Substitutions in a minibinder against the UPF0738 protein A6K24_07015

The target is A6K24_07015, a UPF0738 family protein from Metabacillus. The site centres on the strand running from Met37 to Asp40, with neighbouring strands (Ile47, Ile49, Phe56, Tyr58) and a helical region (Tyr99, Asn103, Asn109, Tyr110) around it, as numbered along this sequence: MNKRVELTKAMIDNNSLILHPESNSIEMQGLQAKGQMLVDSDQLAFIYILETADEFVYAGLPHTIWTELREAKDKGLKVILQIKEQNLELVELFDELDYLLENIKGNANYGEEMEKKVVELFSLT

The starting binder has 66 residues: KYLPDLSLYGIYRLMPIEVNGEEVLVIVAFDPDERNYVVQTADGDREVTIDTEDFDEAVERAKEEL

Predicted starting complex, target first:
Amino acid sequence: MNKRVELTKAMIDNNSLILHPESNSIEMQGLQAKGQMLVDSDQLAFIYILETADEFVYAGLPHTIWTELREAKDKGLKVILQIKEQNLELVELFDELDYLLENIKGNANYGEEMEKKVVELFSLT
Amino acid sequence: KYLPDLSLYGIYRLMPIEVNGEEVLVIVAFDPDERNYVVQTADGDREVTIDTEDFDEAVERAKEEL
């Protein structure tokens, strides 16, 4: 069974975008950043893939944090998942996000609402 | 567990579909070189290749073939 965690808290530190999960149900031990992303059009979220030894963990980046995400992307900040004072860099996140933004624009297969939200919040032309 | 290299695909959506009366989370990915869809369960255990360029057809056929 796959795990899903929502990263609903975002704060920009001087050098990093710091993300926190909505709940404390996930632990950092054994967690690795895969550098791959997906789209969840039903939840209006991007998904960053994390992995443990046994399973994938899908980290949701909901539209409610996209303002901070866009700012961090424009500034080239590192993206850090923080759980109980432990940090994990989400490598390749902005490279993957750039690819997704390009693919979503003008593509109905991602869903009309997702396309509109992405264009609005990332100011795509 | 193994996931395809999604950077090589043109569309990749995570979405629930119904398979045999159960909700199954899948990744739907379009391969621009083969011009078809690969639909994989999110746990990586099952996948099907569906020879179509139509996204909606790929999703409907995946419900039957997975």

Every structure and outcome here is computed, so better and worse refer to predictions and never to measured affinities. Each step makes one substitution in the parent sequence, meaning the best binder so far.

The first step is R13W. Arg13, on the binder's first strand, hydrogen bonds to target Ser41 and the backbone of Asn109, and lies against Tyr110. Predicted binding is reduced, and Arg13 stays. The variant cannot be placed reliably, so its contacts are unknown, but a rigid indole probably cannot reproduce the hydrogen bonds of a long, flexible arginine.

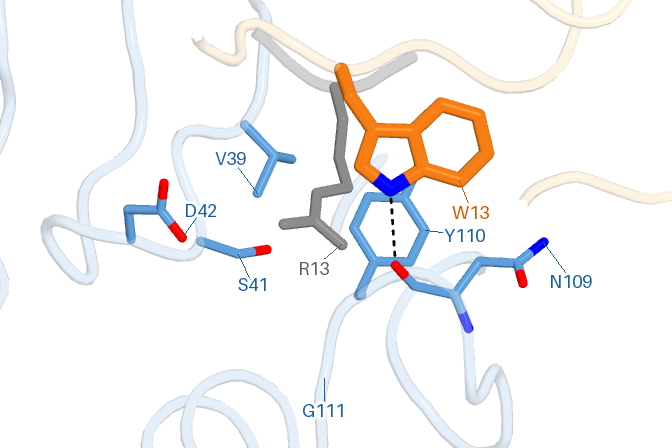
R13W near target Ser41, Asn109 and Tyr110, with the old side chain in gray, the new one in orange and target residues in blue. Throughout, dashed lines are the polar contacts of just the one model drawn; a bond that most other predictions lack is treated as absent in the text.

Next is I27M, on the binder's second strand, where isoleucine rests against target Leu38. The variant ranks far worse and is dropped. No dependable binding mode emerges. Methionine is also hydrophobic, so the loss may reflect shape, since a branched isoleucine suits a strand and offers a firmer packing surface.

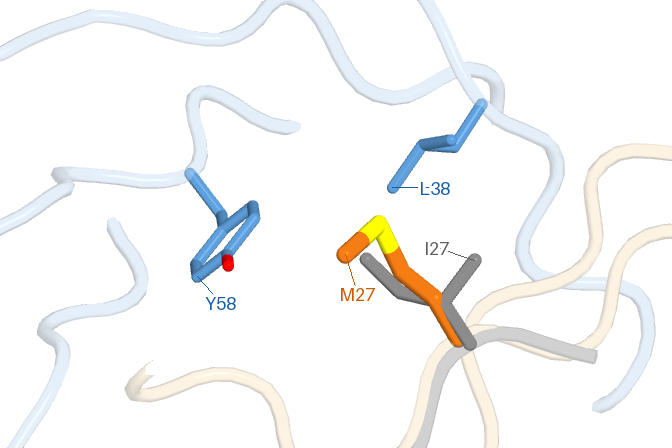
I27M beside target Leu38 and Tyr58.

Y12V replaces a binder tyrosine that contacts target Met37, Leu38 and Leu100 while its backbone pairs with that of Val39. Predicted affinity increases, and Val12 enters the parent sequence. Valine keeps the Leu38 contact and the strand pairing, gives up Met37 and Leu100, and gains a hydrogen bond from its backbone to target Tyr110. A smaller residue that favors strands may let this segment settle more comfortably against the target.

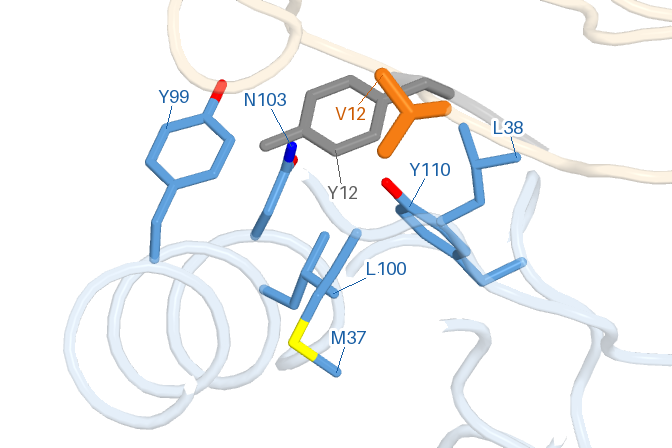
Y12V among target Met37, Leu38, Leu100 and Tyr110.

One position earlier, I11F alters a side chain that sits against target Asn109 and Tyr110. Predicted binding is essentially unchanged, so the parent keeps Ile11. Phenylalanine touches the same two residues, suggesting that its extra bulk finds nothing useful to do.

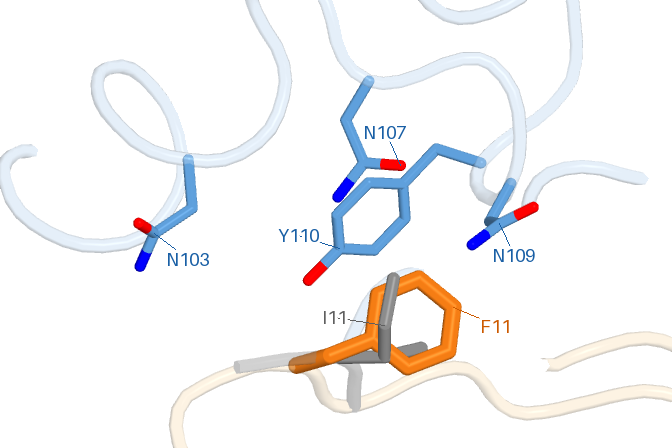
I11F next to target Asn109 and Tyr110.

L3N is in the binder's N-terminal loop, where Leu3 only grazes target Gln36 in the current parent. The predicted effect is negative, and leucine is retained. Asparagine does contact target Phe56, so the contacts alone do not explain the result. A polar amide may simply be a poorer neighbour for target Ile49 and Phe56, which Leu3 touches in the starting model.

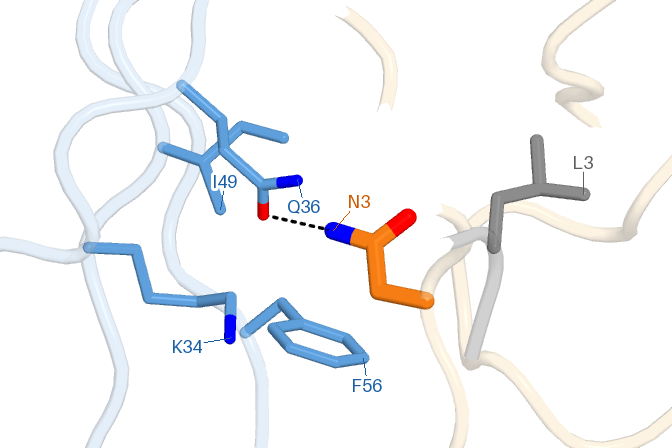
L3N with target Lys34, Gln36, Ile49 and Phe56.

L14I swaps one isomer for another. Binder Leu14 nestles against target Leu38 and Ile47 and shares a backbone hydrogen bond with Val39. Predicted affinity decreases sharply, and the substitution is discarded. The variant has no trustworthy pose. Moving the branch point next to the backbone could spoil both the fit of the side chain and the adjacent strand pairing.

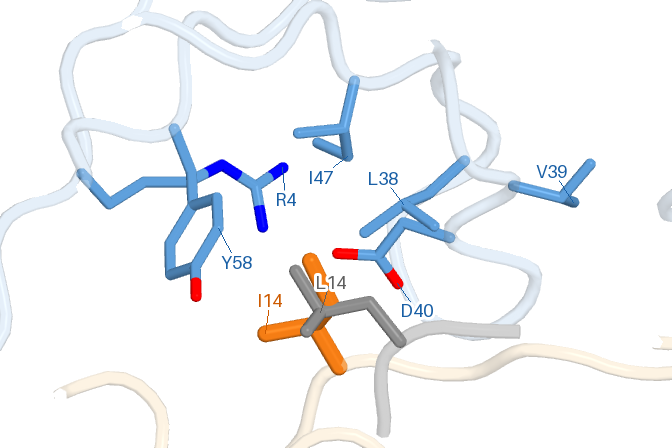
L14I near target Leu38, Val39, Ile47 and Tyr58.

In the binder's helix, F55H changes a ring that leans on target Asn109. It ranks about the same, and Phe55 remains. Histidine preserves that contact, although the hydrogen bond from the backbone of binder Gly10 to target Asn103 disappears. Either flat ring seems adequate here.

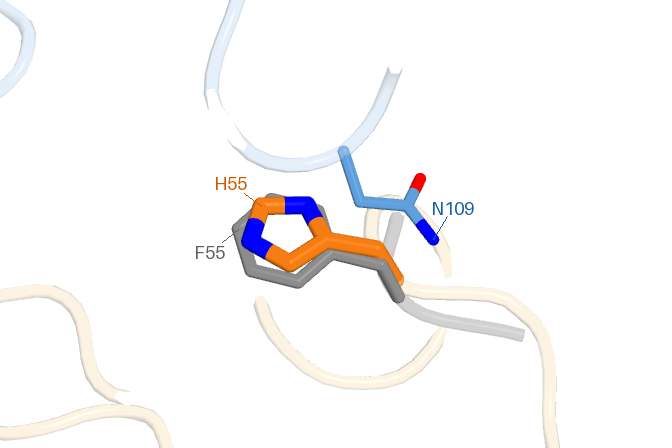
F55H beside target Asn109.

I11V returns to the binder isoleucine that contacts target Asn109 and Tyr110. Predicted binding is improved, and Val11 is carried forward. In this model valine touches just Tyr110, and the backbone of binder Gly10 gains a hydrogen bond to that same tyrosine. Trimming one carbon plausibly lets the strand sit better, a benefit the larger phenylalanine would not offer.

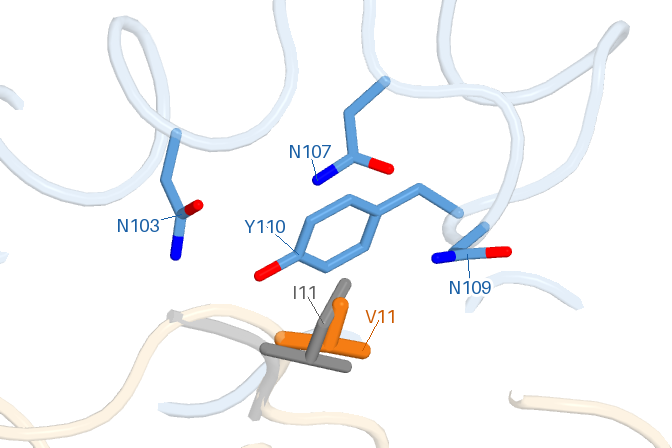
I11V with target Asn103, Asn107, Asn109 and Tyr110.

G10E adds a side chain to binder Gly10, whose backbone hydrogen bonds to target Asn103 and Tyr110. The substitution is predicted to stabilize the complex and joins the parent sequence. Glu10 keeps only the Tyr110 bond, so the contacts offer no explanation. One possibility is that replacing a flexible glycine steadies the start of the strand.

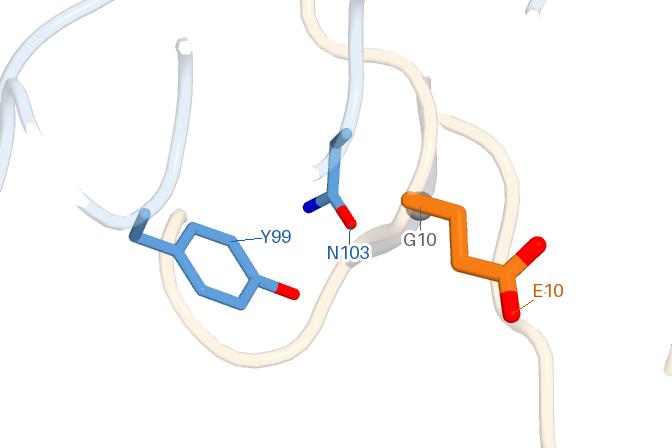
G10E near target Tyr99 and Asn103.

L14R puts a charge at binder Leu14, which now touches target Tyr58 as well as Leu38 and Ile47 and still pairs with Val39. The predicted effect is strongly negative, so leucine stays. No convincing complex is obtained, probably because a guanidinium group is costly to bury among these largely nonpolar side chains.

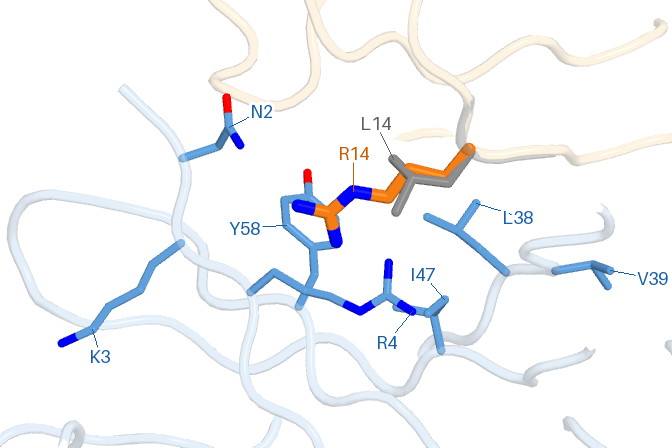
L14R laid onto the parent's pose, near target Arg4, Leu38, Ile47 and Tyr58.

I27V shortens binder Ile27, which at this point reaches both Leu38 and Tyr58 of the target. This variant ranks worse and is not kept. Valine holds on to Leu38 but loses Tyr58. Taken with the methionine result, this suggests the position needs both the branching and the reach of isoleucine.

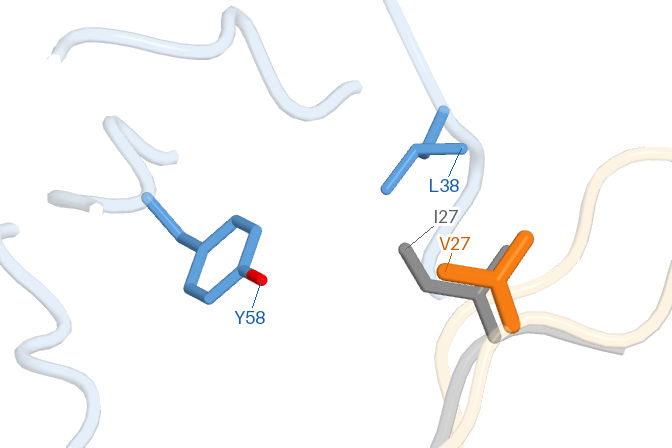
I27V against target Leu38 and Tyr58.

With L6I, the change falls on a binder loop residue that also contacts target Leu38. Predicted binding is greatly reduced, and Leu6 is retained. Isoleucine still touches Leu38, while a contact between binder Leu25 and target Asn2 is lost. That hardly accounts for so large a drop, though branching near the backbone might strain the loop.

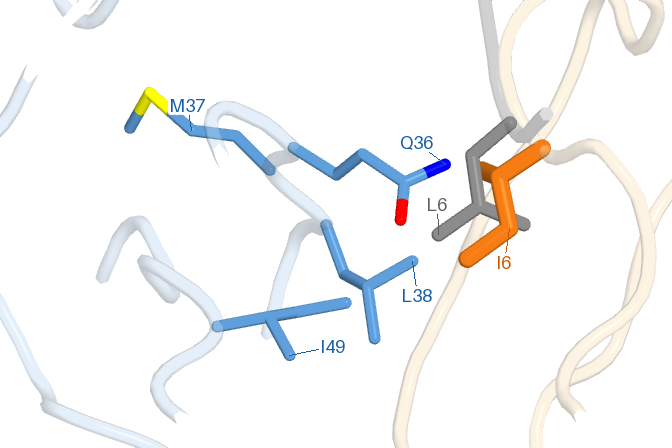
L6I among target Gln36, Met37, Leu38 and Ile49.

F55P places proline in the binder's helix, where Phe55 meets target Asn109. It is predicted to destabilize the complex severely, and the parent stands. Pro55 makes no consistent target contact, and the binder shifts. Backbone hydrogen bonds from binder Pro4, Tyr9 and Glu10 to target Gln36, Tyr99 and Tyr110, respectively, are lost. Glu10 instead bonds to target Asn107 and Asn109 and rests on Tyr110. Since histidine is tolerated here, the likely cause is loss of the aromatic ring, distortion of the helix by proline, or both.

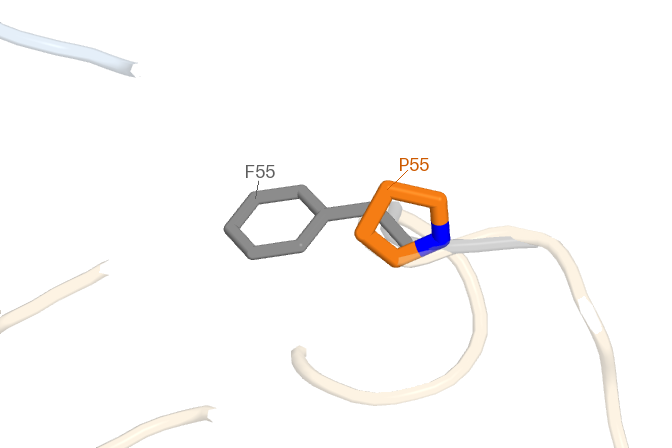
F55P with the old binder laid onto the new pose and no target residue close enough to draw.

Y9E changes a binder loop residue whose backbone hydrogen bonds to target Tyr99. Predicted affinity decreases, so Tyr9 stays. The glutamate's backbone bonds to target Asn103 instead, and binder Leu8 picks up Tyr99. Meanwhile binder Ser7 loses its backbone bond to Tyr99, and binder Lys1 and Leu25 lose touch with target Phe56 and Asn2, respectively. Such scattered changes suggest that the tyrosine helps shape the loop.

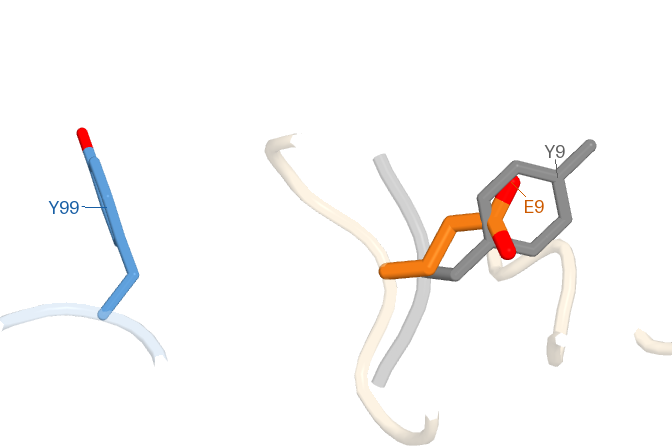
Y9E beside target Tyr99.

Y2E makes the same exchange at binder Tyr2, which only brushes target Phe56. The predicted effect is neutral, and the parent is left as it is. Glutamate is just as loosely engaged, so this side chain probably matters little. The contact between binder Leu25 and target Asn2 vanishes here too, which argues against blaming it for the earlier drops.

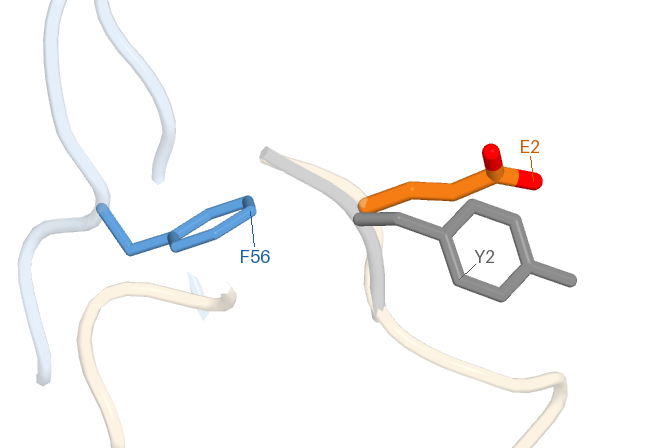
Y2E near target Phe56.

K1R changes the binder's first residue, a lysine lying against target Asp54 and Phe56. The variant ranks better and is adopted. Arginine forms a salt bridge with target Glu51, contacts Glu55 and Phe56, and hydrogen bonds to the backbones of Thr52, Ala53 and Asp54. The backbone of binder Leu6 also gains a bond to target Gln36. As the charge is the same, the advantage probably comes from the guanidinium group, which can donate hydrogen bonds in several directions within this acidic turn.

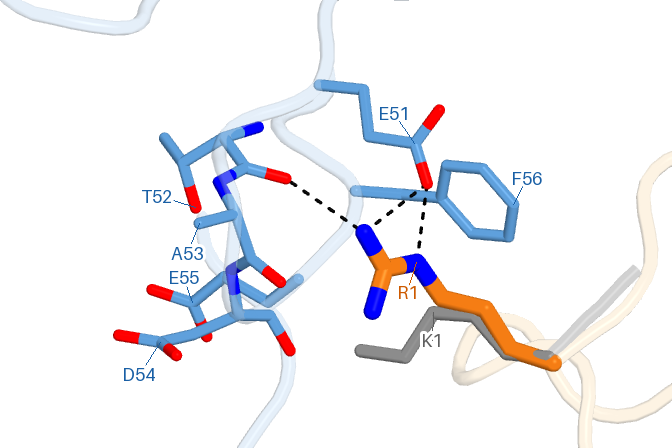
K1R at the target segment from Glu51 to Phe56.

The best design overall carries K1R, G10E, I11V and Y12V. It ranks far better than the start, and its interface is predicted with confidence. Its sequence is: RYLPDLSLYEVVRLMPIEVNGEEVLVIVAFDPDERNYVVQTADGDREVTIDTEDFDEAVERAKEEL

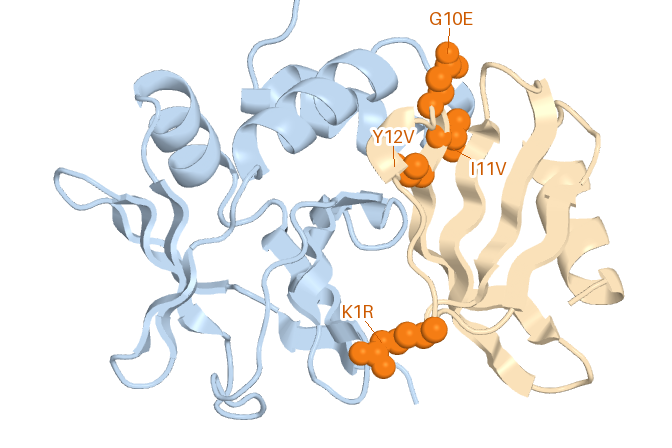
The final complex, with the target in pale blue, the binder in pale orange and the substituted side chains as orange spheres.

Against this target, the predictions favor a binder strand that pairs with target Val39 through the backbones of positions 12 and 14. Compact valines are preferred at binder positions 11 and 12, with Arg13 reaching target Ser41, Asn109 and Tyr110, and glutamate does better than glycine at position 10. Around target Leu38, they favor closely fitted aliphatic side chains, namely binder Leu6, Leu14 and Ile27, where even conservative swaps are costly. At the edge of the site, arginine at binder position 1 suits target Glu51 and the turn that follows it.

Binder position 2 tolerates glutamate, and position 55 accepts histidine. The predictions disfavor a positive charge at position 14, tryptophan at 13, proline at 55 in the helix, and the polar replacements tried for Leu3 and Tyr9 in the binder's N-terminal loop.